The binder covered a surface of the MD-2-related lipid-recognition domain-containing protein from Cimex lectularius where a helix runs out into a loop of leucine, proline, serine and valine. That stretch offered both nonpolar side chains and exposed backbone, with a tyrosine and a methionine from elsewhere in the chain extending the site. All structures and binding effects described here came from computation, not measurement.

Target sequence: MLTQLVLALSMLSHGMADMGPGDIWVEFVERCPNKREADLEWYIRLQKYNRSYATVSFNATLPYEFSDDLSISIAVFSKSNGAWKPNFYNFNFKGLCHSLREYNWYIFSDIAKSMNAKPQCPLPKGLYKLTNLDYMSKVSKLPSSVLPYGKFKAEGNIFNKHHKLAVCFDVYFAISPKKITRKNRL

Starting minibinder, 64 residues: DEDEEKFKKLNSEEKKQFSRIVLLRLKVAIQASERQGGKPVAGYSLEQLKQKYEAYKEILKALN

Co-folded model of the target and the binder:
């Protein structure tokens, strides 16, 4: 979901020295520990089993329709000298539904069906619950090329129509160069 | 390569999304190369990046 947007856009701001074909590994996901969110209660949990299998679960009660009245920002931090350095890249999208349709509609639609929800945007108010979705099978279908290498934290923010923070979450991930497998040498 | 093998296995809507993502990444790489005076990015020359960009534009156009 958000990982596609982060990966697609994360390469702009600092003149990446090391880019190319890569493997994406999500290390951890959490609600932002030092942010006050308005409007809704929700949770998210990532469970990792191996390099090919990991699941995500979340529960959210939307108190109103989630539409293009909501805006999204993504702040990407890179890890350097043991610390998270800000401003590796920053993305701002004015419309939630527009951004989903442009970059993530297929994966968003598949996730909605997994929740027995109509794949639609605007999203009606109500309960949205996802239990143990295998997200690696969906990420594996995405392009592996032209990725920046390193360790990153993407902080996703959704702002309501009054520009108050409604949702904040941190995704920690690593991108490493692809290795030549023995199958590729035969 | 791996992206070519992935692409072959995708349905039409997945191919569209895949292509849009690659185009975005190539646009970023082209801009980075131009800002650096045409230095190669991701192991490709600026000319190679532009050629790949145009190829994916044609692929996406054909899928619509």
């Amino acid at each position: 979901m958000l990982t596609q947007l982060v990966l697609a856009l994360s390469m702009l701001s600092h003149g990446m020295a090391d880019m190319g074909p890569g493997d994406i590994w999500v290390e951890f996901v959490e609600r932002c520990p030092n942010k006050r969110e308005a409007d809704l209660e929700w949770y998210i949990r990532l469970q990792k089993y191996n390099r090919s299998y990991a699941t995500v679960s979340f529960n959210a009660t939307l108190p109103y329709e989630f539409s293009d009245d909501l805006s999204i920002s993504i702040a990407v931090f890179s890890k350097s000298n043991g610390a998270w350095k800000p401003n590796f890249y920053n993305f701002n999208f004015k419309g939630l539904c527009h951004s989903l349709r442009e970059y993530n509609w297929y994966i968003f639609s598949d996730i909605a069906k997994s929740m027995n929800a109509k794949p639609q945007c605007p999203l009606p108010k109500g309960l949205y619950k996802l239990t143990n979705l295998d997200y690696m099978s969906k990420v594996s279908k995405l392009p592996s090329s032209v990725l920046p290498y390193g360790k990153f934290k993407a902080e996703g923010n959704i702002f309501n129509k009054h520009h108050k923070l409604a949702v904040c979450f941190d995704v920690y991930f690593a991108i490493s160069p692809k290795k030549i497998t023995r199958k590729n040498r035969l | 390569d791996e992206d070519e093998e992935k692409f072959k296995k995708l349905n039409s809507e997945e191919k569209k999304q895949f292509s849009r993502i690659v185009l975005l990444r190539l646009k970023v790489a082209i801009q980075a190369s131009e800002r650096q005076g045409g230095k190669p990015v991701a192991g490709y020359s600026l000319e190679q990046l532009k050629q790949k960009y145009e190829a994916y534009k044609e692929i996406l156009k054909a899928l619509n």

In the binder's first helix, E2 formed a salt bridge with target K178, while D3 and K6 hydrogen-bonded to the target backbone between S140 and S145. Binder L10, in the following loop, rested on target K141. In the second helix, E14 paired with that same lysine and joined Q17 against target Y106. Binder F18, I21 and V22 gathered around target P143, and R25 bonded to the backbone there. Binder loop residues V41 and A42 covered target M19. This design served as the current lead until a variant bettered it.

Step 1 made E14→V, for which we'd expect much weaker binding than the current lead's. Binder E14 had lain against target Y106 and paired with target K141. Valine is short, uncharged and less comfortable in a helix, any of which could have mattered, but the variant had no reliable pose to inspect.

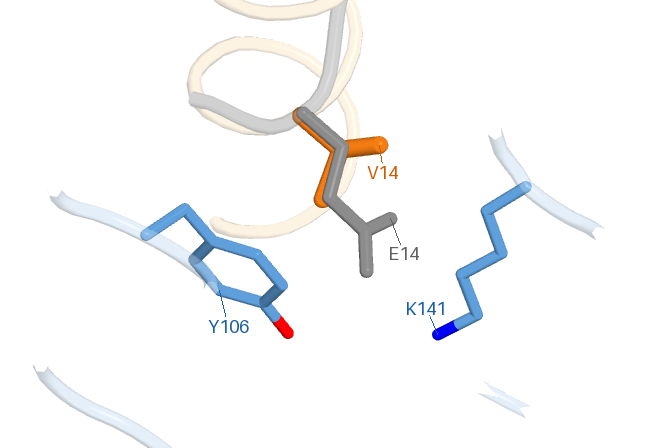
E14→V laid onto the earlier design's pose near target Y106 and K141, with the old side chain gray, the new one orange and target residues blue. The close-ups each come from a single predicted structure, whose polar contacts are dashed; the text goes by what most predictions agree on, which may be fewer bonds.

In step 2, predicted binding with E14→D and F18→L trailed the current lead's by a wide margin. No trustworthy pose emerged. Aspartate keeps the charge but may fall short of target K141, while leucine offers target L142 and P143 less surface than phenylalanine did. The two effects could not be separated.

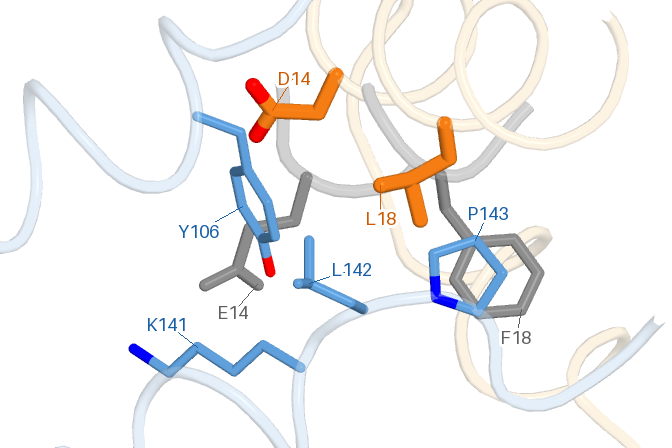
E14→D and F18→L with target Y106, K141, L142 and P143.

Think of step 3, F18→Y, as a predicted downgrade to binding. The ring still met target L142 and P143, and binder Q17 added contacts with target Y103 and N104, so the contacts did not explain the loss. Possibly the hydroxyl was poorly accommodated in this nonpolar spot.

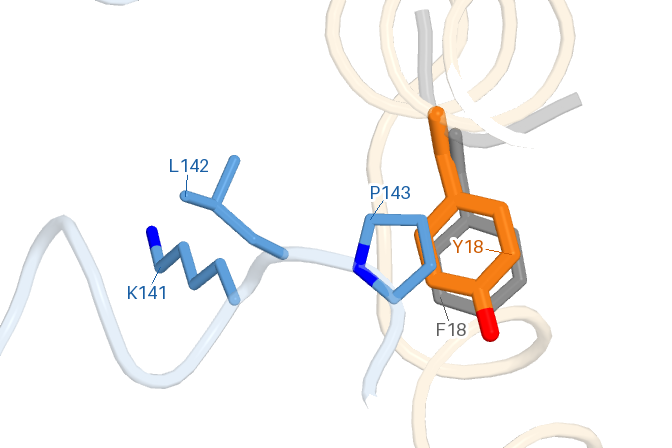
F18→Y with target K141, L142 and P143.

For step 4's pairing of D3→Y and Q17→Y, we'd expect far weaker binding than the current lead's. Binder D3 had hydrogen-bonded to target S144 and S145, and Q17 to the backbone of target Y106. The variant could not be placed with confidence. Bulky rings may have disrupted either set of polar contacts.

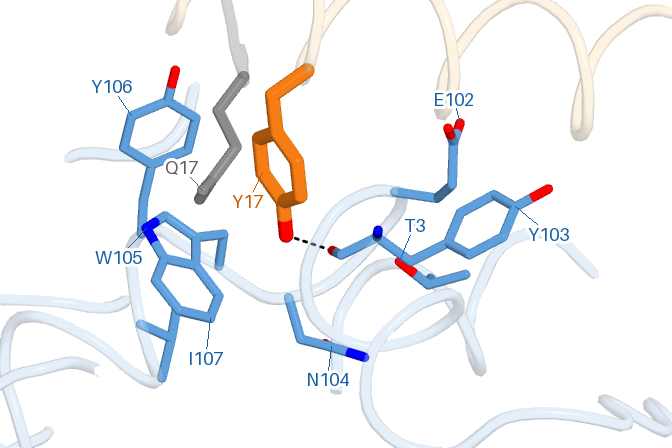
Q17→Y with target T3 and the stretch from E102 to I107.

Step 5 combined L26→R with A42→W, and modelled binding fell behind the current lead's. Binder R26 pressed on target V146, which leucine had only grazed. W42 left that valine, stayed on target M19, bonded to its backbone and reached target G20. Binder R35 also bonded to the backbone of target F88. The new contacts evidently did not repay the cost of one or both larger side chains.

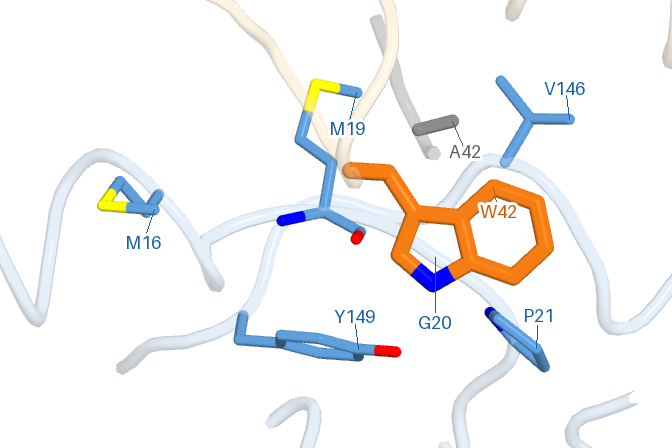
A42→W with target M16, M19, G20, P21, V146 and Y149.

Step 6, L10→Q with F18→W, amounted to a downgrade in computed binding. Tryptophan kept the contacts with target L142 and P143, but glutamine scarcely reached target K141. Despite gains by binder D3 and Q17, E14 lost its salt bridge and K6 its bond to the target L142 backbone. Either mutation might have unsettled this region.

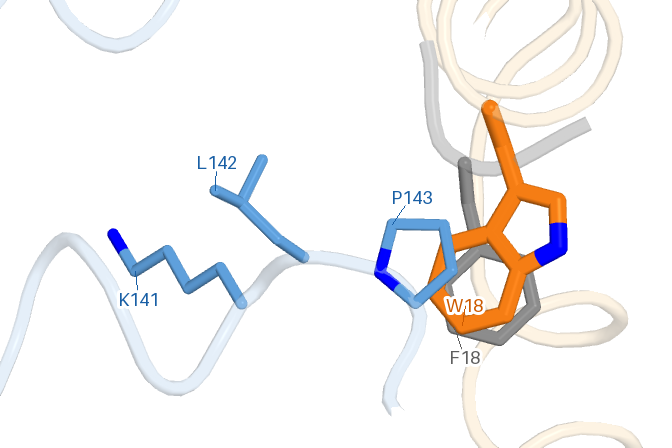
F18→W with target K141, L142 and P143.

For L24→V with A32→K, in step 7, we'd expect stronger binding than the current lead's. Neither second-helix position had held a steady contact before. Now V24 lay against target Y89 and F91, and K32 hydrogen-bonded to the backbone of target A17. A nonpolar contact and a long-reaching donor plausibly widened the interface, though neither was tested alone. Both were carried forward.

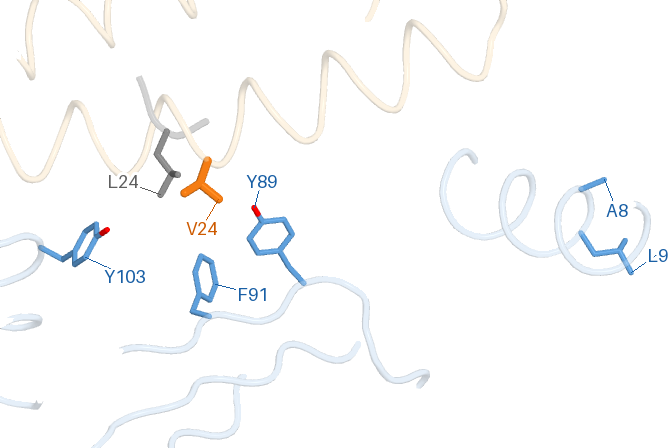
L24→V with target A8, L9, Y89, F91 and Y103.

In step 8, predicted binding by the Q36→N variant resembled the current lead's. Neither amide engaged the target steadily from this second-helix position, so shortening the side chain probably changed little. Q36 stayed.

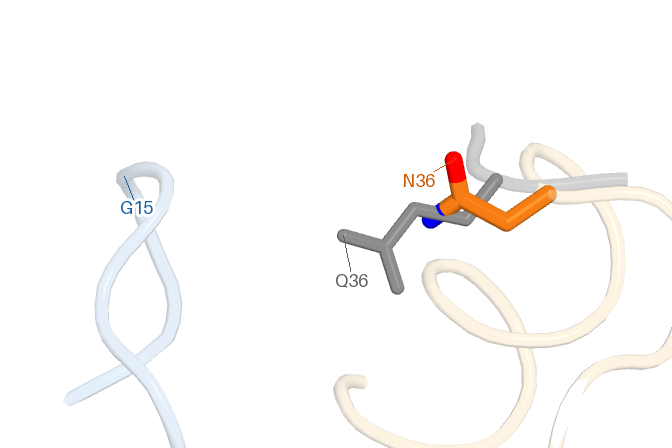
Q36→N with target G15.

Think of step 9, V24→S with L49→F, as a modelled setback for binding. Serine gave up the contacts with target Y89 and F91, and binder A42 came off target V146. Position 49, in the binder's third helix, had no lasting target contact either way. Lost nonpolar packing was a reasonable explanation, but phenylalanine could also have disturbed the binder's fold.

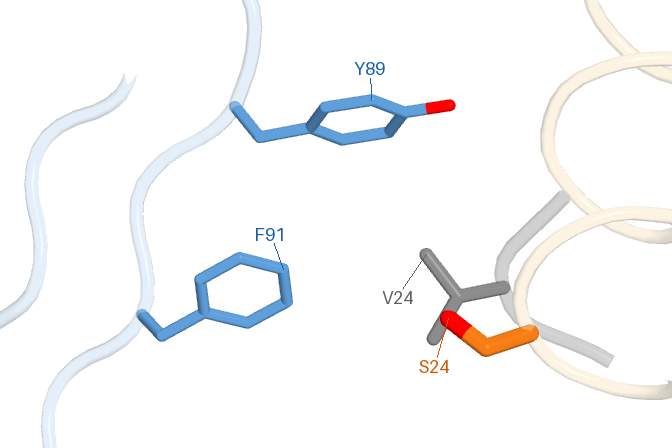
V24→S with target Y89 and F91.

For step 10's V22→M, expected binding was stronger than the current lead's. Methionine sat on target P143 as valine had, while binder K6 gained packing against target S140 and K141, and E14 against that same lysine. The longer, flexible side chain may have let the helices settle more closely onto the site. M22 joined the current lead.

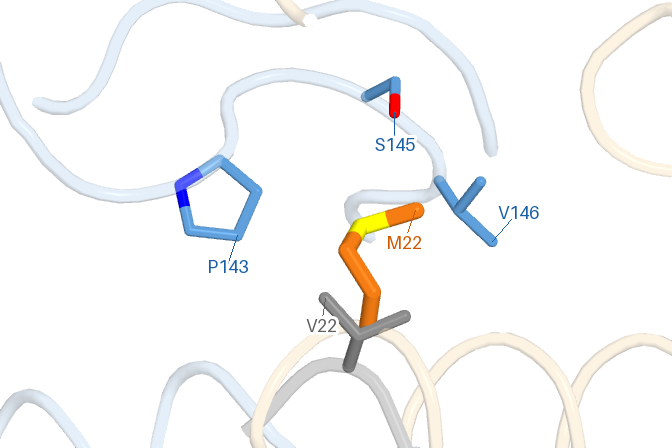
V22→M with target P143, S145 and V146.

With R25→N in step 11, computed binding stayed close to the current lead's. Arginine had bonded to the backbone of target L9, P143 and S145 and lain along the loop. Asparagine touched only target V146, bonding to its backbone. New hydrogen bonds from binder K6 to target S144 and binder N11 to target Y106 may have compensated. R25 was retained.

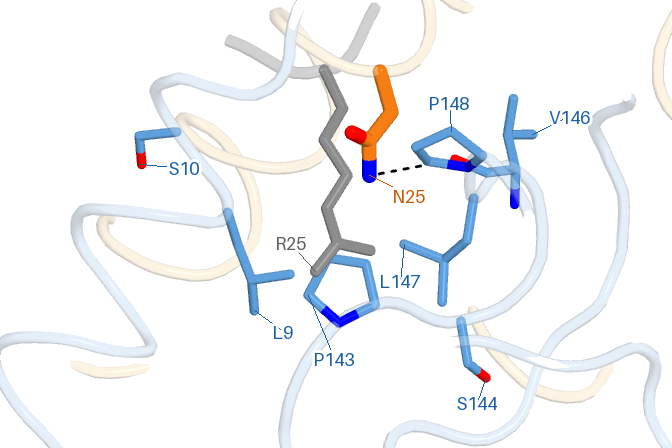
R25→N with target L9, S10, P143, S144, V146, L147 and P148.

Step 12, L10→Y, counted as a predicted downgrade. Tyrosine still lay on target K141 and added a hydrogen bond to its backbone, but binder K6 and E14 lost the packing gained in step 10. The ring may have crowded its neighbours away.

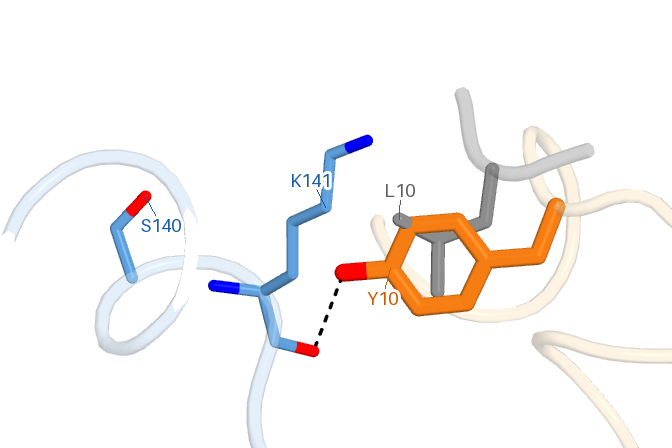
L10→Y with target S140 and K141.

For V24→Y with R35→T, in step 13, we'd expect binding on par with the current lead's. By now binder V24 rested on target S10 rather than the aromatic pair, and tyrosine extended that contact to target M11. Threonine dropped arginine's glancing touch on target G15. These contacts seemed either minor or offsetting, and neither mutation was kept.

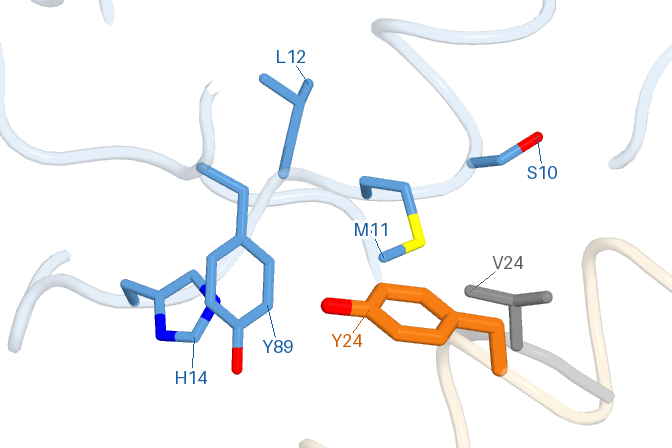
V24→Y with target S10, M11, L12, H14 and Y89.

In step 14, modelled binding with E13→P and F18→D trailed the current lead's. Proline lost the contact with target Y106, and aspartate held target P143 but not L142. Binder K6 and L10 lost packing on target K141, although binder R20 gained a salt bridge with target E102. A charge on a nonpolar patch was a plausible cause, as was proline's constraint on the helix.

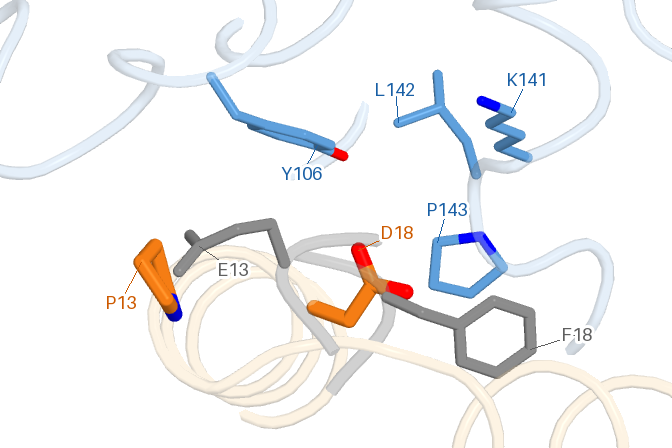
E13→P and F18→D with target Y106, K141, L142 and P143.

Think of step 15, L10→E with Y44→W, as a large downgrade to predicted binding. Both sat in binder loops, L10 against target K141 and Y44 just brushing target V146. Glutamate might seem a natural partner for lysine, but leucine may have suited its hydrocarbon stem better. With two mutations and no dependable pose, the cause remained open.

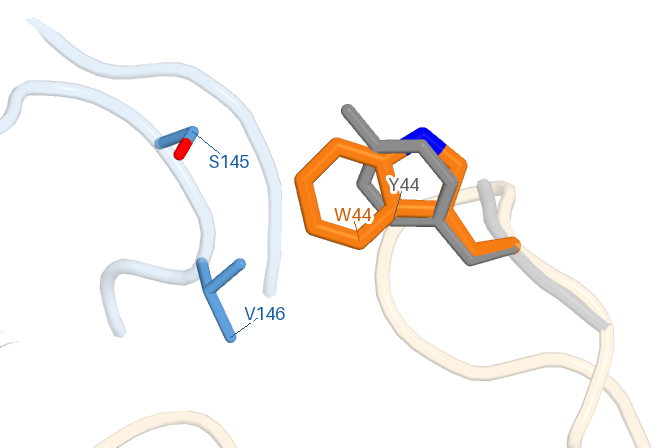
Y44→W laid onto the earlier design's pose near target S145 and V146.

For step 16's V28→F and R35→K, expected binding was level with the current lead's. Phenylalanine reached target H14 and Y89, where valine had made no steady contact, and lysine lost the faint contact with target G15. The extra aromatic packing brought no evident net gain, and neither mutation was adopted.

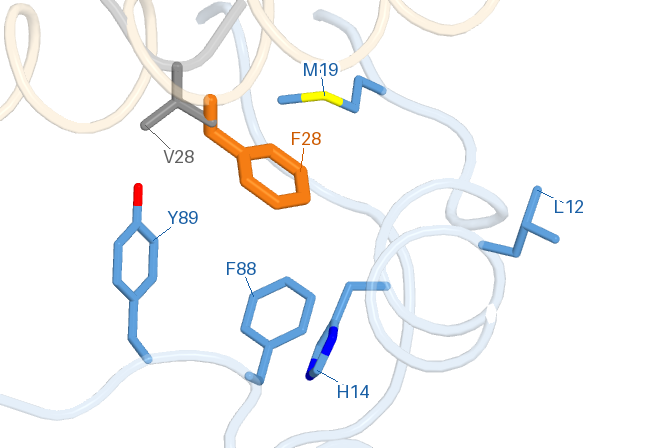
V28→F with target L12, H14, M19, F88 and Y89.

The best design was the one from step 10, carrying L24→V, A32→K and V22→M. Its predicted binding was far better than the starting design's, and its interface was modelled with confidence.

Final sequence: DEDEEKFKKLNSEEKKQFSRIMLVRLKVAIQKSERQGGKPVAGYSLEQLKQKYEAYKEILKALN

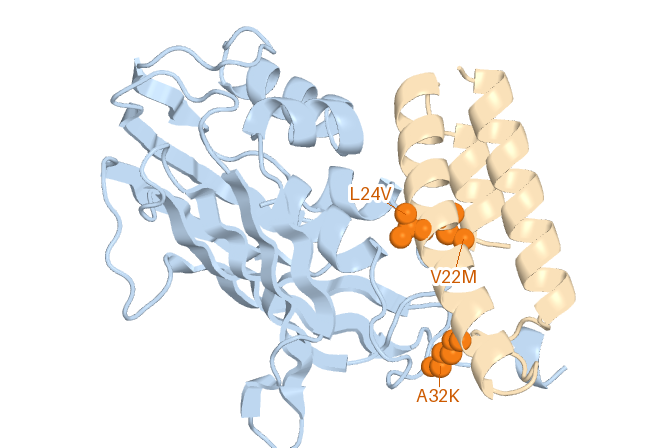
The final complex, with the target pale blue, the binder pale orange and the side chains changed from the start as orange spheres.

Overall, the predictions favored a binder that gripped target S140 through L147 with a nonpolar centre and polar edges. At the centre, binder F18, I21 and M22 covered target P143. Phenylalanine was preferred to tyrosine at 18, and methionine to valine at 22. Around them, binder D3, K6 and R25 supplied hydrogen bonds to the target backbone, though asparagine served about as well at 25. Target K141 was best met by leucine at binder position 10 and glutamate at 14. Farther out, binder V24 and K32 were favored as a pair, while the substitutions tried at 28, 35 and 36 made little net difference.

The predictions argued against replacing binder L10, E14 or F18, since every variant that did so fared worse, though many carried a second mutation. They also disfavored tyrosines at binder positions 3 and 17 together, and the combinations of R26 with W42 and S24 with F49. Added contacts alone were a poor guide to predicted binding, especially when packing around target K141 was lost in exchange.